# A minibinder for a Zn-ribbon domain, change by change

The target is a DUF2116 family Zn-ribbon domain-containing protein, and the binder is an 84-residue minibinder.

Target sequence: MSTEERTCLECDTPLRGRMDQKFCSDQCRNSYHNRMNSDANKLMRNINNALRKNRRILAELNPDGKARVRRDVLARKGFNFNYYTNIYQTKSGTTYYFCYDQGYIISDEKYFTLVKKEEYID

Starting binder sequence: GLVSRLRDLFQRSGGRESAEEFVRMLEMYERAYRSDEYRSLSAEEKQQVFNYALMDFKHFFQRNGPSSELGFRFLRLLKKLANS

All structures here are computer models, and every binding outcome is a computational estimate drawn from the predicted interface; none of it has been measured.

## 1. F72M with L78F

Problem: The first parent sequence is the starting design. On helix 5 of the binder, Phe72 lies against the target's His33, Met36 and Asn37, while Leu78 only grazes the target's Leu43. Might the F72M, L78F variant be expected to bind the target more poorly?

Solution: Yes, much poorer binding is predicted, and the parent sequence stays. The model no longer settles on a trustworthy arrangement, so there are no new contacts to read. Phe72 gives up an aromatic ring in a well-contacted spot, which may matter, but the two changes come together and neither can be blamed alone.

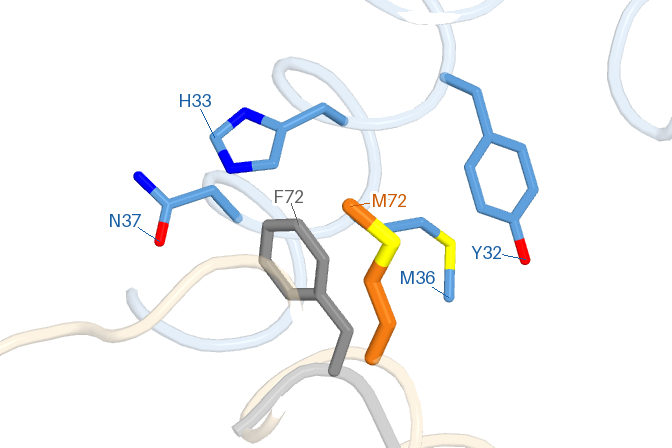
Close-up of F72M, with the old side chain in gray, the new one in orange and the target's Tyr32, His33, Met36 and Asn37 in blue. Throughout, dashed lines are the polar contacts of just the one model drawn; the discussion ignores those that don't recur across predictions.

## 2. K58D with L75F

Problem: Lys58, on helix 4 of the binder, lies along the target's Met44, Ile47 and Leu51 and hydrogen-bonds to Asn48. Leu75, on helix 5, touches the target's Met36, Asp39 and Ala40. Categorise K58D, L75F: affinity-enhancing, affinity-reducing, or affinity-neutral.

Solution: Affinity-reducing, by a large predicted margin; the candidate is dropped. The modelled complex loses its defined pose. Asp58 would put a short, charged group beside three nonpolar target residues, a plausible handicap, though the share owed to L75F is unknown.

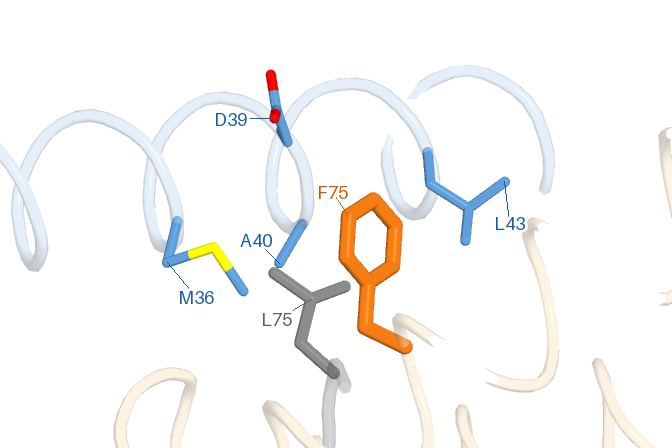
Close-up of L75F with the target's Met36, Asp39, Ala40 and Leu43.

## 3. V23E

Problem: Val23 sits on helix 2 of the binder and has no lasting contact with the target. Does the binder bind the target better with V23E?

Solution: No, about the same is predicted, and the parent sequence is kept. Glu23 finds no steady target contact either. Swapping a nonpolar side chain for a charged one probably matters little to binding here because the position lies away from the interface.

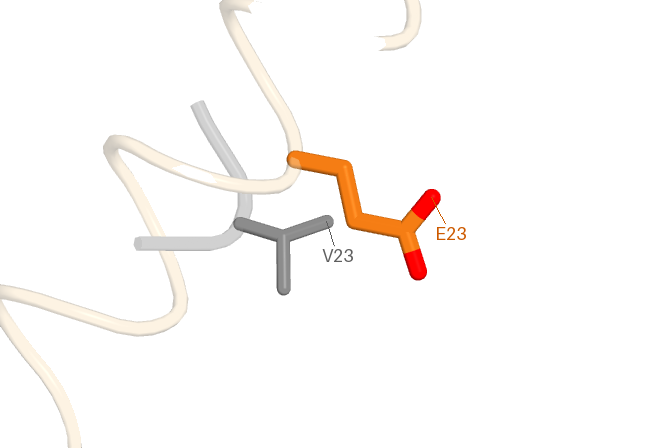
Close-up of V23E, where no target residue is close enough to be drawn.

## 4. F72N with K79N

Problem: This candidate returns to Phe72, against the target's His33, Met36 and Asn37, and also alters Lys79. That second helix 5 residue forms a salt bridge with the target's Asp39, although the target's like-charged Arg35 is close by. Does F72N, K79N compromise binding relative to the parent sequence?

Solution: Yes, the prediction is that it compromises it severely, so the parent sequence stands. No reliable pose remains. Asparagine is smaller and more polar than phenylalanine, and at position 79 it carries no charge to pair with Asp39. Either loss could contribute; the pair does not separate them.

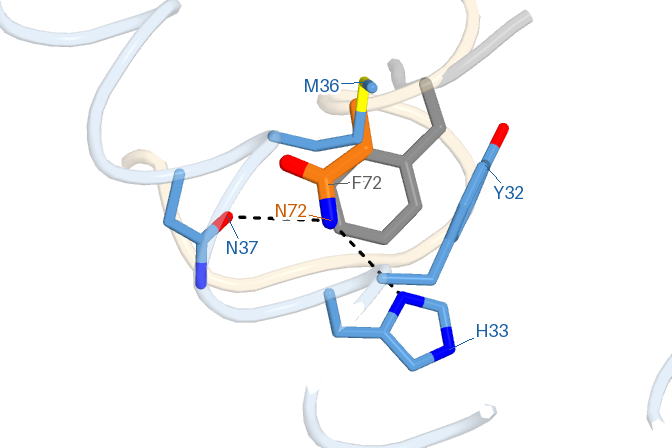
Close-up of F72N with the target's Tyr32, His33, Met36 and Asn37.

## 5. Q11A with F61Y

Problem: Gln11, on helix 1 of the binder, touches the target's Ile87, Tyr88 and Gln89 and hydrogen-bonds to the backbone of Gln89. Phe61, on helix 4, rests on the target's Ala40 and Met44. How would binding to the target shift if the binder took on Q11A, F61Y?

Solution: It would probably strengthen, and this candidate becomes the parent sequence. Ala11 keeps only the contact with Ile87. Tyr61 still covers Ala40 and Met44 and adds a hydrogen bond to the target's Asn41. Elsewhere, binder Gln47 loses its contact with Asn82, and Asn51 loses its packing against Tyr84. The likely gain is at position 61, where tyrosine keeps the ring and adds a polar group, but the changes are not tested apart.

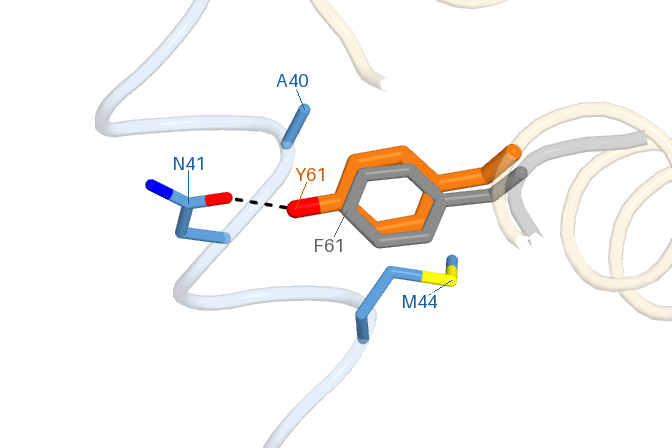
Close-up of F61Y with the target's Ala40, Asn41 and Met44.

## 6. F57I with Y61H

Problem: Both residues are on helix 4 of the binder. Phe57 covers the target's Leu43 and Met44; the newly gained Tyr61 touches Ala40 and Met44 and hydrogen-bonds to Asn41. Might the F57I, Y61H variant be expected to bind the target more poorly?

Solution: Yes, far poorer binding is expected, and the parent sequence is unchanged. The prediction offers no dependable pose. Two neighbouring aromatic side chains are replaced at once, one by a smaller aliphatic group and one by a more polar ring. That may weaken the nonpolar cover over Met44, though which change does more harm is unresolved.

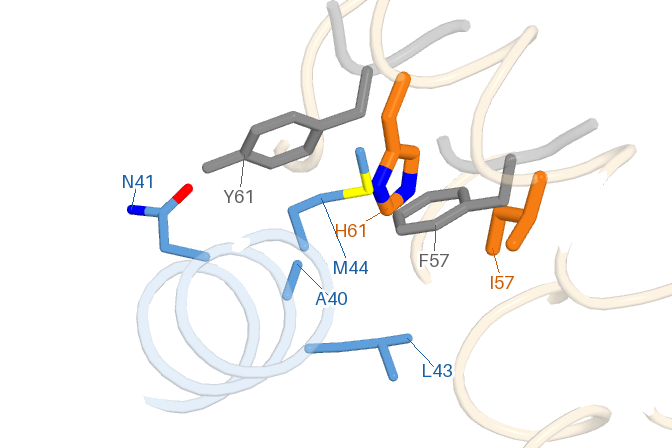
Close-up of Y61H and F57I with the target's Ala40, Asn41, Leu43 and Met44.

## 7. R7Y with R76Y

Problem: Arg7, on helix 1 of the binder, lies on the target's Ile87. Arg76, on helix 5, hydrogen-bonds to the target's Tyr32. Categorise R7Y, R76Y: affinity-enhancing, affinity-reducing, or affinity-neutral.

Solution: Affinity-reducing, with a large predicted drop; the parent sequence is retained. Confidence in the modelled complex collapses. Two positive charges disappear together, and the old contacts, one at each site, do not by themselves explain so big an effect. Nor can it be assigned to either position.

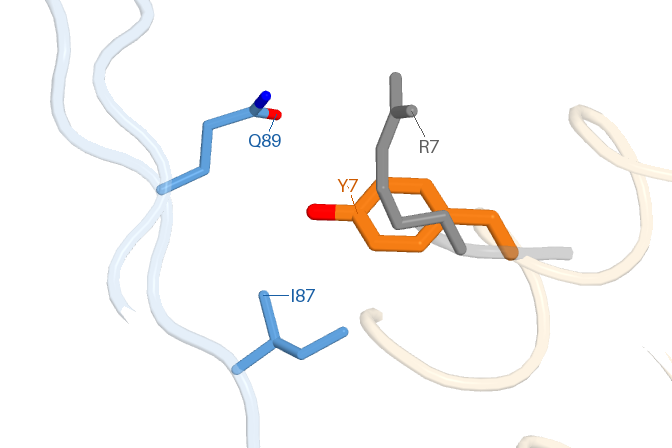
Close-up of R7Y with the target's Ile87 and Gln89.

## 8. K58Y

Problem: Lys58 of the binder still lies along the target's Met44, Ile47 and Leu51, with a hydrogen bond to Asn48. Does the binder bind the target better with K58Y?

Solution: Yes, better binding is predicted, and the candidate becomes the new parent sequence. Tyr58 keeps all of those contacts, also packs against Asn48, and gains a hydrogen bond to the target's Tyr100. Nearby, binder His59 now touches Thr85 and Gln62 touches Met44, while Asn51 loses its hydrogen bond to the backbone of Asn82 and Pro66 leaves Asn37. An aromatic ring probably suits this largely nonpolar patch better than a charged chain.

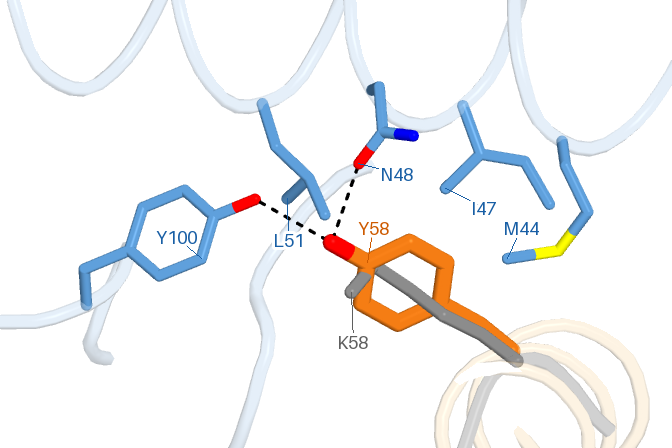
Close-up of K58Y with the target's Met44, Ile47, Asn48, Leu51 and Tyr100.

## 9. F72Y

Problem: In the current parent sequence, binder Phe72 touches the target's Tyr32, His33, Met36 and Asn37. Does F72Y compromise binding relative to the parent sequence?

Solution: No, it is predicted to match it, and the parent sequence is kept. Tyr72 holds on to His33, Met36 and Asn37 and gains a hydrogen bond to Asn37, but its contact with Tyr32 is gone. The ring is preserved, and the small gain and loss may roughly cancel.

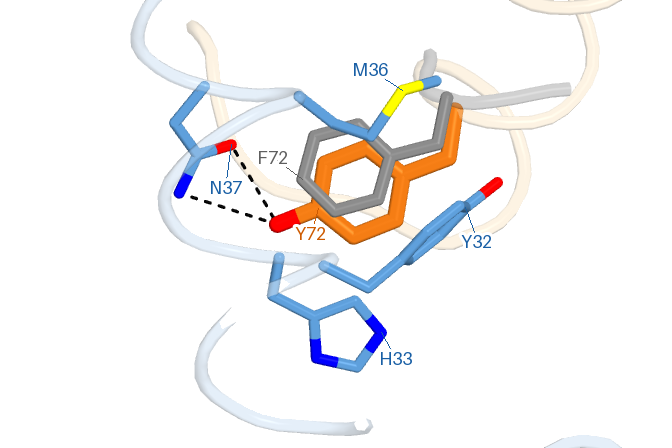
Close-up of F72Y with the target's Tyr32, His33, Met36 and Asn37.

## 10. M55R with F57V

Problem: Met55, on helix 4 of the binder, sits among the target's Ile47, Tyr83 and Tyr84. Phe57 covers the target's Leu43 and Met44. How would binding to the target shift if the binder took on M55R, F57V?

Solution: It would likely weaken a great deal, so the candidate is set aside. The model has no confident placement for it. Arginine brings charge to a spot filled by a nonpolar side chain, and valine is much smaller than phenylalanine. Both are plausible faults, and this pair cannot rank them.

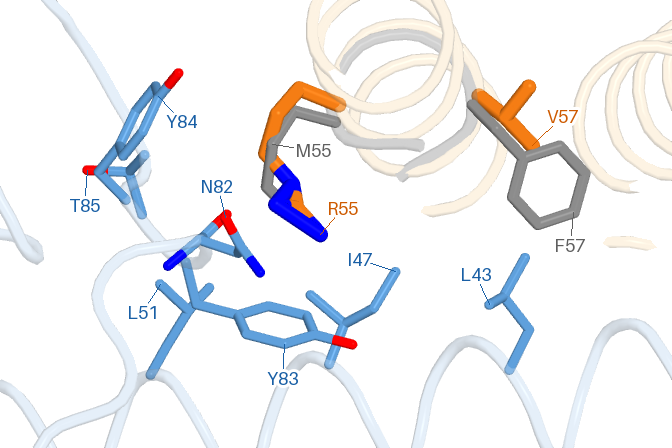
Close-up of M55R and F57V with the target's Leu43, Ile47, Leu51, Asn82, Tyr83, Tyr84 and Thr85.

## 11. F57Y

Problem: Here binder Phe57, against the target's Leu43 and Met44, is changed by itself. Might the F57Y variant be expected to bind the target more poorly?

Solution: No; predicted binding is similar, and the parent sequence stays. Tyr57 keeps both contacts, while binder Gln62 loses its touch on Met44. Retaining an aromatic ring seems enough to hold this position.

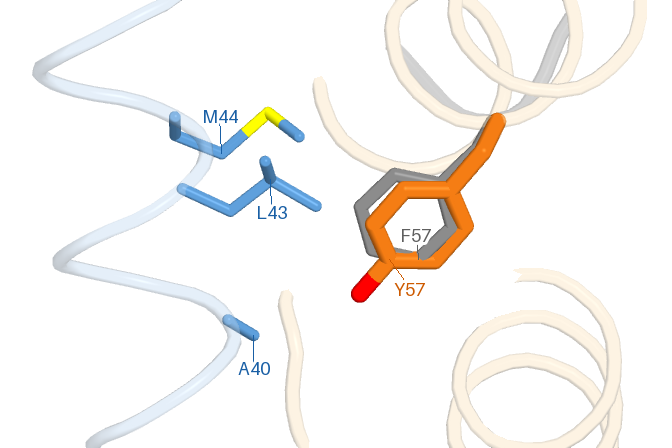
Close-up of F57Y with the target's Ala40, Leu43 and Met44.

## 12. N64F

Problem: Asn64 is on helix 4 of the binder but makes no steady contact with the target. Categorise N64F: affinity-enhancing, affinity-reducing, or affinity-neutral.

Solution: Affinity-neutral, according to the prediction, and the parent sequence remains. Phe64 finds no lasting contact either. A large nonpolar side chain presumably adds little when it has no target surface to cover.

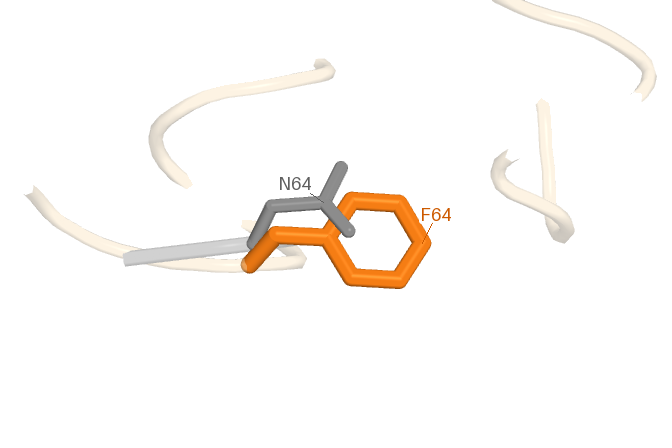
Close-up of N64F, where no target residue is close enough to be drawn.

## 13. F57G

Problem: Position 57 of the binder comes up again, with Phe57 still covering the target's Leu43 and Met44. Does the binder bind the target better with F57G?

Solution: No, worse binding is predicted, and the parent sequence is kept. Gly57 has no steady target contact, and binder Tyr61 loses its hydrogen bond to Asn41. With no side chain, glycine probably leaves Leu43 and Met44 uncovered.

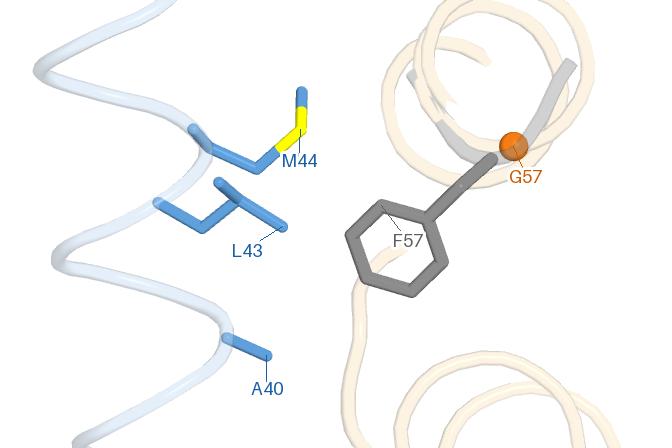
Close-up of F57G with the target's Ala40, Leu43 and Met44.

## 14. M28V with F72Y

Problem: Met28, on helix 2 of the binder, has no steady target contact. Phe72 touches the target's Tyr32, His33, Met36 and Asn37. Does M28V, F72Y compromise binding relative to the parent sequence?

Solution: No, the computed result matches it, and nothing is carried forward. Val28 stays clear of the target. Tyr72 keeps all four contacts and adds a hydrogen bond to Asn37, yet no overall gain is predicted; the contacts do not show why.

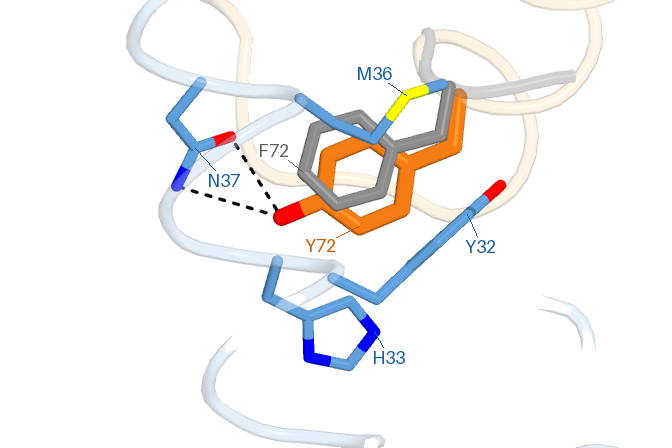
Close-up of F72Y, from the candidate that also carries M28V, with the target's Tyr32, His33, Met36 and Asn37.

## 15. F10N

Problem: Phe10, on helix 1 of the binder, rests on the target's Tyr84, Asn86 and Ile87. How would binding to the target shift if the binder took on F10N?

Solution: It would be expected to weaken, and the parent sequence holds. Asn10 only grazes Tyr84 and Ile87 and loses Asn86, while binder His59 loses Thr85. A small polar side chain probably cannot replace the broad nonpolar surface of phenylalanine.

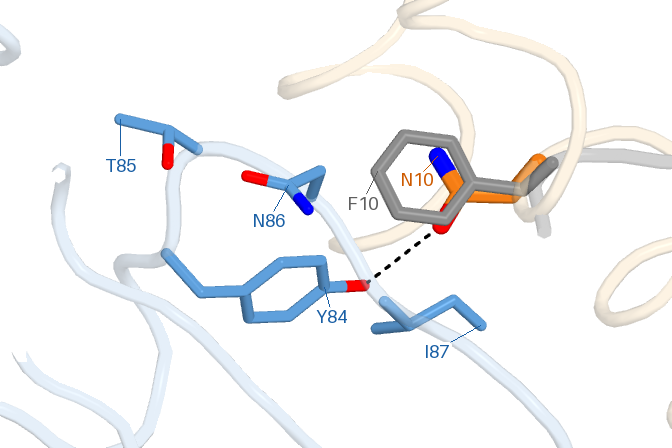
Close-up of F10N with the target's Tyr84, Thr85, Asn86 and Ile87.

## 16. A19L with F72Y

Problem: Ala19, on helix 2 of the binder, has no steady target contact. It is changed alongside Phe72, which touches the target's Tyr32, His33, Met36 and Asn37. Might the A19L, F72Y variant be expected to bind the target more poorly?

Solution: No; binding is predicted to be similar, and the parent sequence stays. Leu19 reaches no target residue. Tyr72 keeps its four neighbours and gains the hydrogen bond to Asn37, again without a predicted benefit overall.

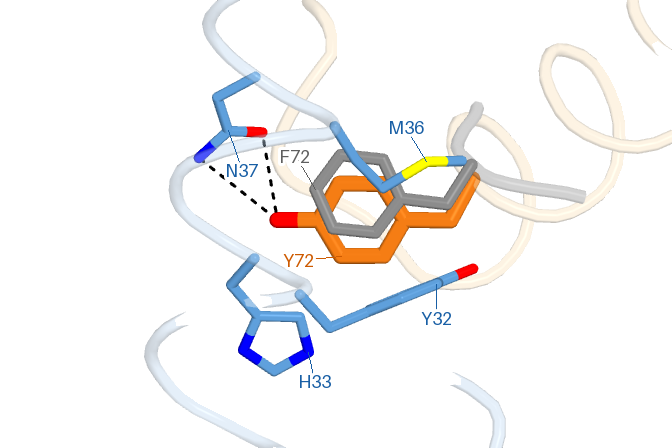
Close-up of F72Y, from the candidate that also carries A19L, with the target's Tyr32, His33, Met36 and Asn37.

## 17. Y58T

Problem: Tyr58 of the binder packs against the target's Met44, Ile47, Asn48 and Leu51, with hydrogen bonds to Asn48 and Tyr100. Categorise Y58T: affinity-enhancing, affinity-reducing, or affinity-neutral.

Solution: Affinity-reducing, by prediction, so Tyr58 remains. Thr58 keeps only Met44 and makes neither hydrogen bond. Binder Leu54 also loses Tyr83, and His59 loses Thr85. Threonine is probably too small to cover this patch.

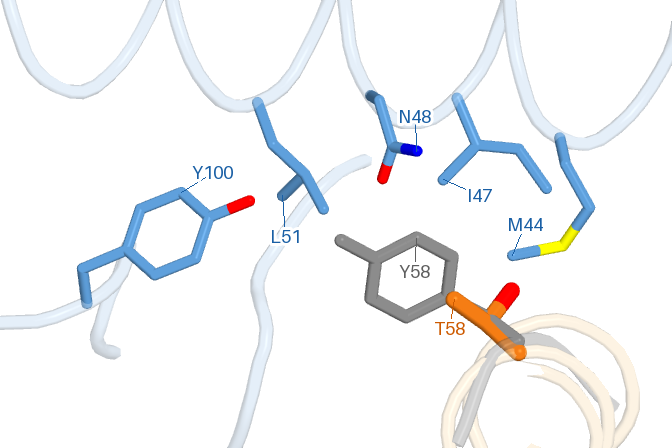
Close-up of Y58T with the target's Met44, Ile47, Asn48, Leu51 and Tyr100.

## 18. M55F

Problem: Met55 of the binder touches the target's Ile47, Tyr83 and Tyr84. Does the binder bind the target better with M55F?

Solution: No, worse binding is predicted, and the parent sequence is retained. Phe55 keeps the old contacts and adds Leu51, and binder Gln48 gains a hydrogen bond to Tyr84. Only binder Leu54 loses out, giving up Tyr83. The contact changes do not clearly explain the decline; the bulkier, more rigid ring may simply fit less well.

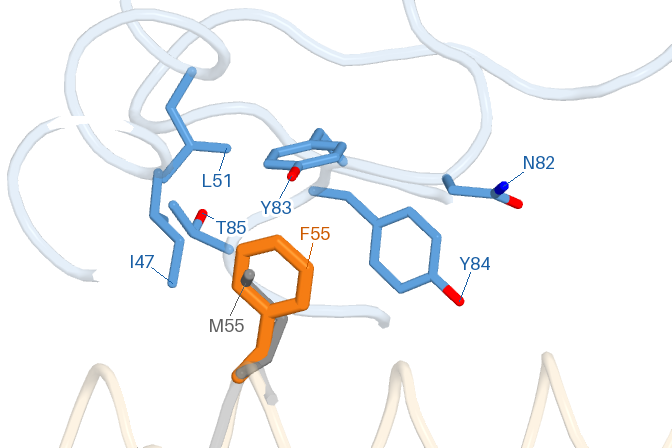
Close-up of M55F with the target's Ile47, Leu51, Asn82, Tyr83, Tyr84 and Thr85.

## 19. L54P with Y61Q

Problem: Leu54, on helix 4 of the binder, touches the target's Leu43, Ile47 and Tyr83. Tyr61 touches Ala40 and Met44 and hydrogen-bonds to Asn41. Does L54P, Y61Q compromise binding relative to the parent sequence?

Solution: Yes, it is predicted to compromise it, and the parent sequence is unchanged. Pro54 only brushes Ile47 and Tyr83, and Gln61 keeps Met44 alone. Binder Asn51 loses its hydrogen bond to Asn82. Binder Phe57 gains Ala40, and the backbone of binder Ser67 gains a hydrogen bond to Asn37, but these do not make up the difference. Proline tends to disrupt helices, a likely problem here, though Y61Q may share the blame.

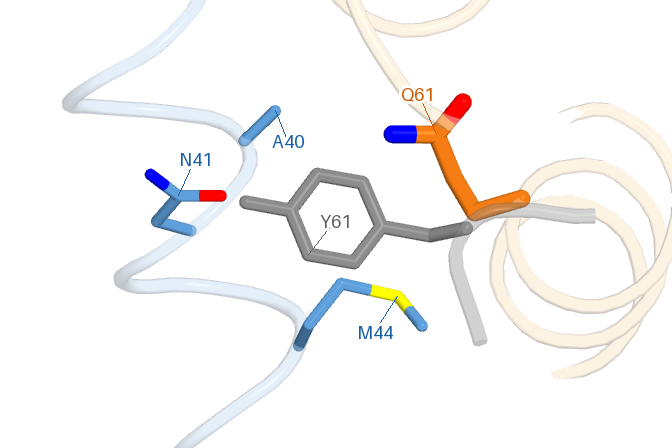
Close-up of Y61Q with the target's Ala40, Asn41 and Met44.

## The final sequence and what the target wants

The best candidate overall is the parent sequence left standing, with Q11A, F61Y and K58Y. It is predicted to bind far better than the starting design.

Final binder sequence: GLVSRLRDLFARSGGRESAEEFVRMLEMYERAYRSDEYRSLSAEEKQQVFNYALMDFYHFYQRNGPSSELGFRFLRLLKKLANS

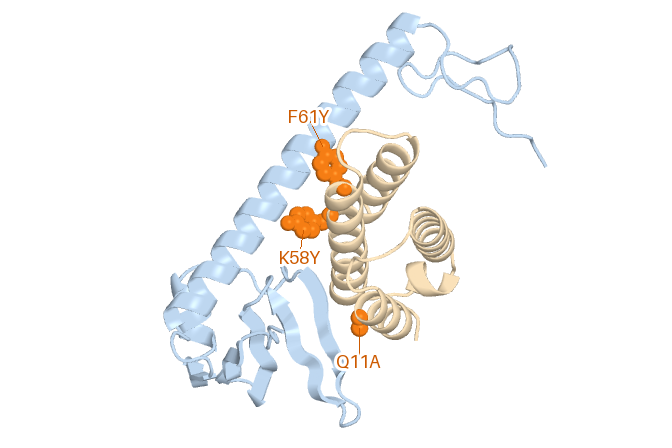
The whole final complex, with the target in pale blue, the binder in pale orange and the side chains that differ from the start as orange spheres.

Problem: What does this target want from a binder?

Solution: The predictions favor a largely nonpolar helix 4, with aromatic side chains at several points, laid along the target's Leu43, Met44, Ile47 and Leu51. Position 58 favors tyrosine over lysine or threonine. Position 57 accepts phenylalanine or tyrosine but not glycine; isoleucine and valine appear only in failing pairs. Position 61 seems to suit tyrosine, though its arrival is tied to Q11A, and histidine and glutamine there are tested only alongside other changes. Position 55 favors methionine over phenylalanine, so more contact is not always better. Leucine at 54 makes useful contacts, and proline there is a doubtful choice.

On helix 1, position 10 favors phenylalanine over asparagine, facing Tyr84, Asn86 and Ile87. On helix 5, position 72 takes phenylalanine or tyrosine equally well; methionine and asparagine fail there only in company. Around this core, Glu69 pairs with the target's Lys22 and Lys79 with Asp39, while Arg76 hydrogen-bonds to Tyr32. These polar links look worth keeping, but no single change tests them. Positions 19, 23, 28 and 64 do not touch the target, and changes there bring no predicted gain. What the predictions advise against is shrinking the side chains that cover the nonpolar patch.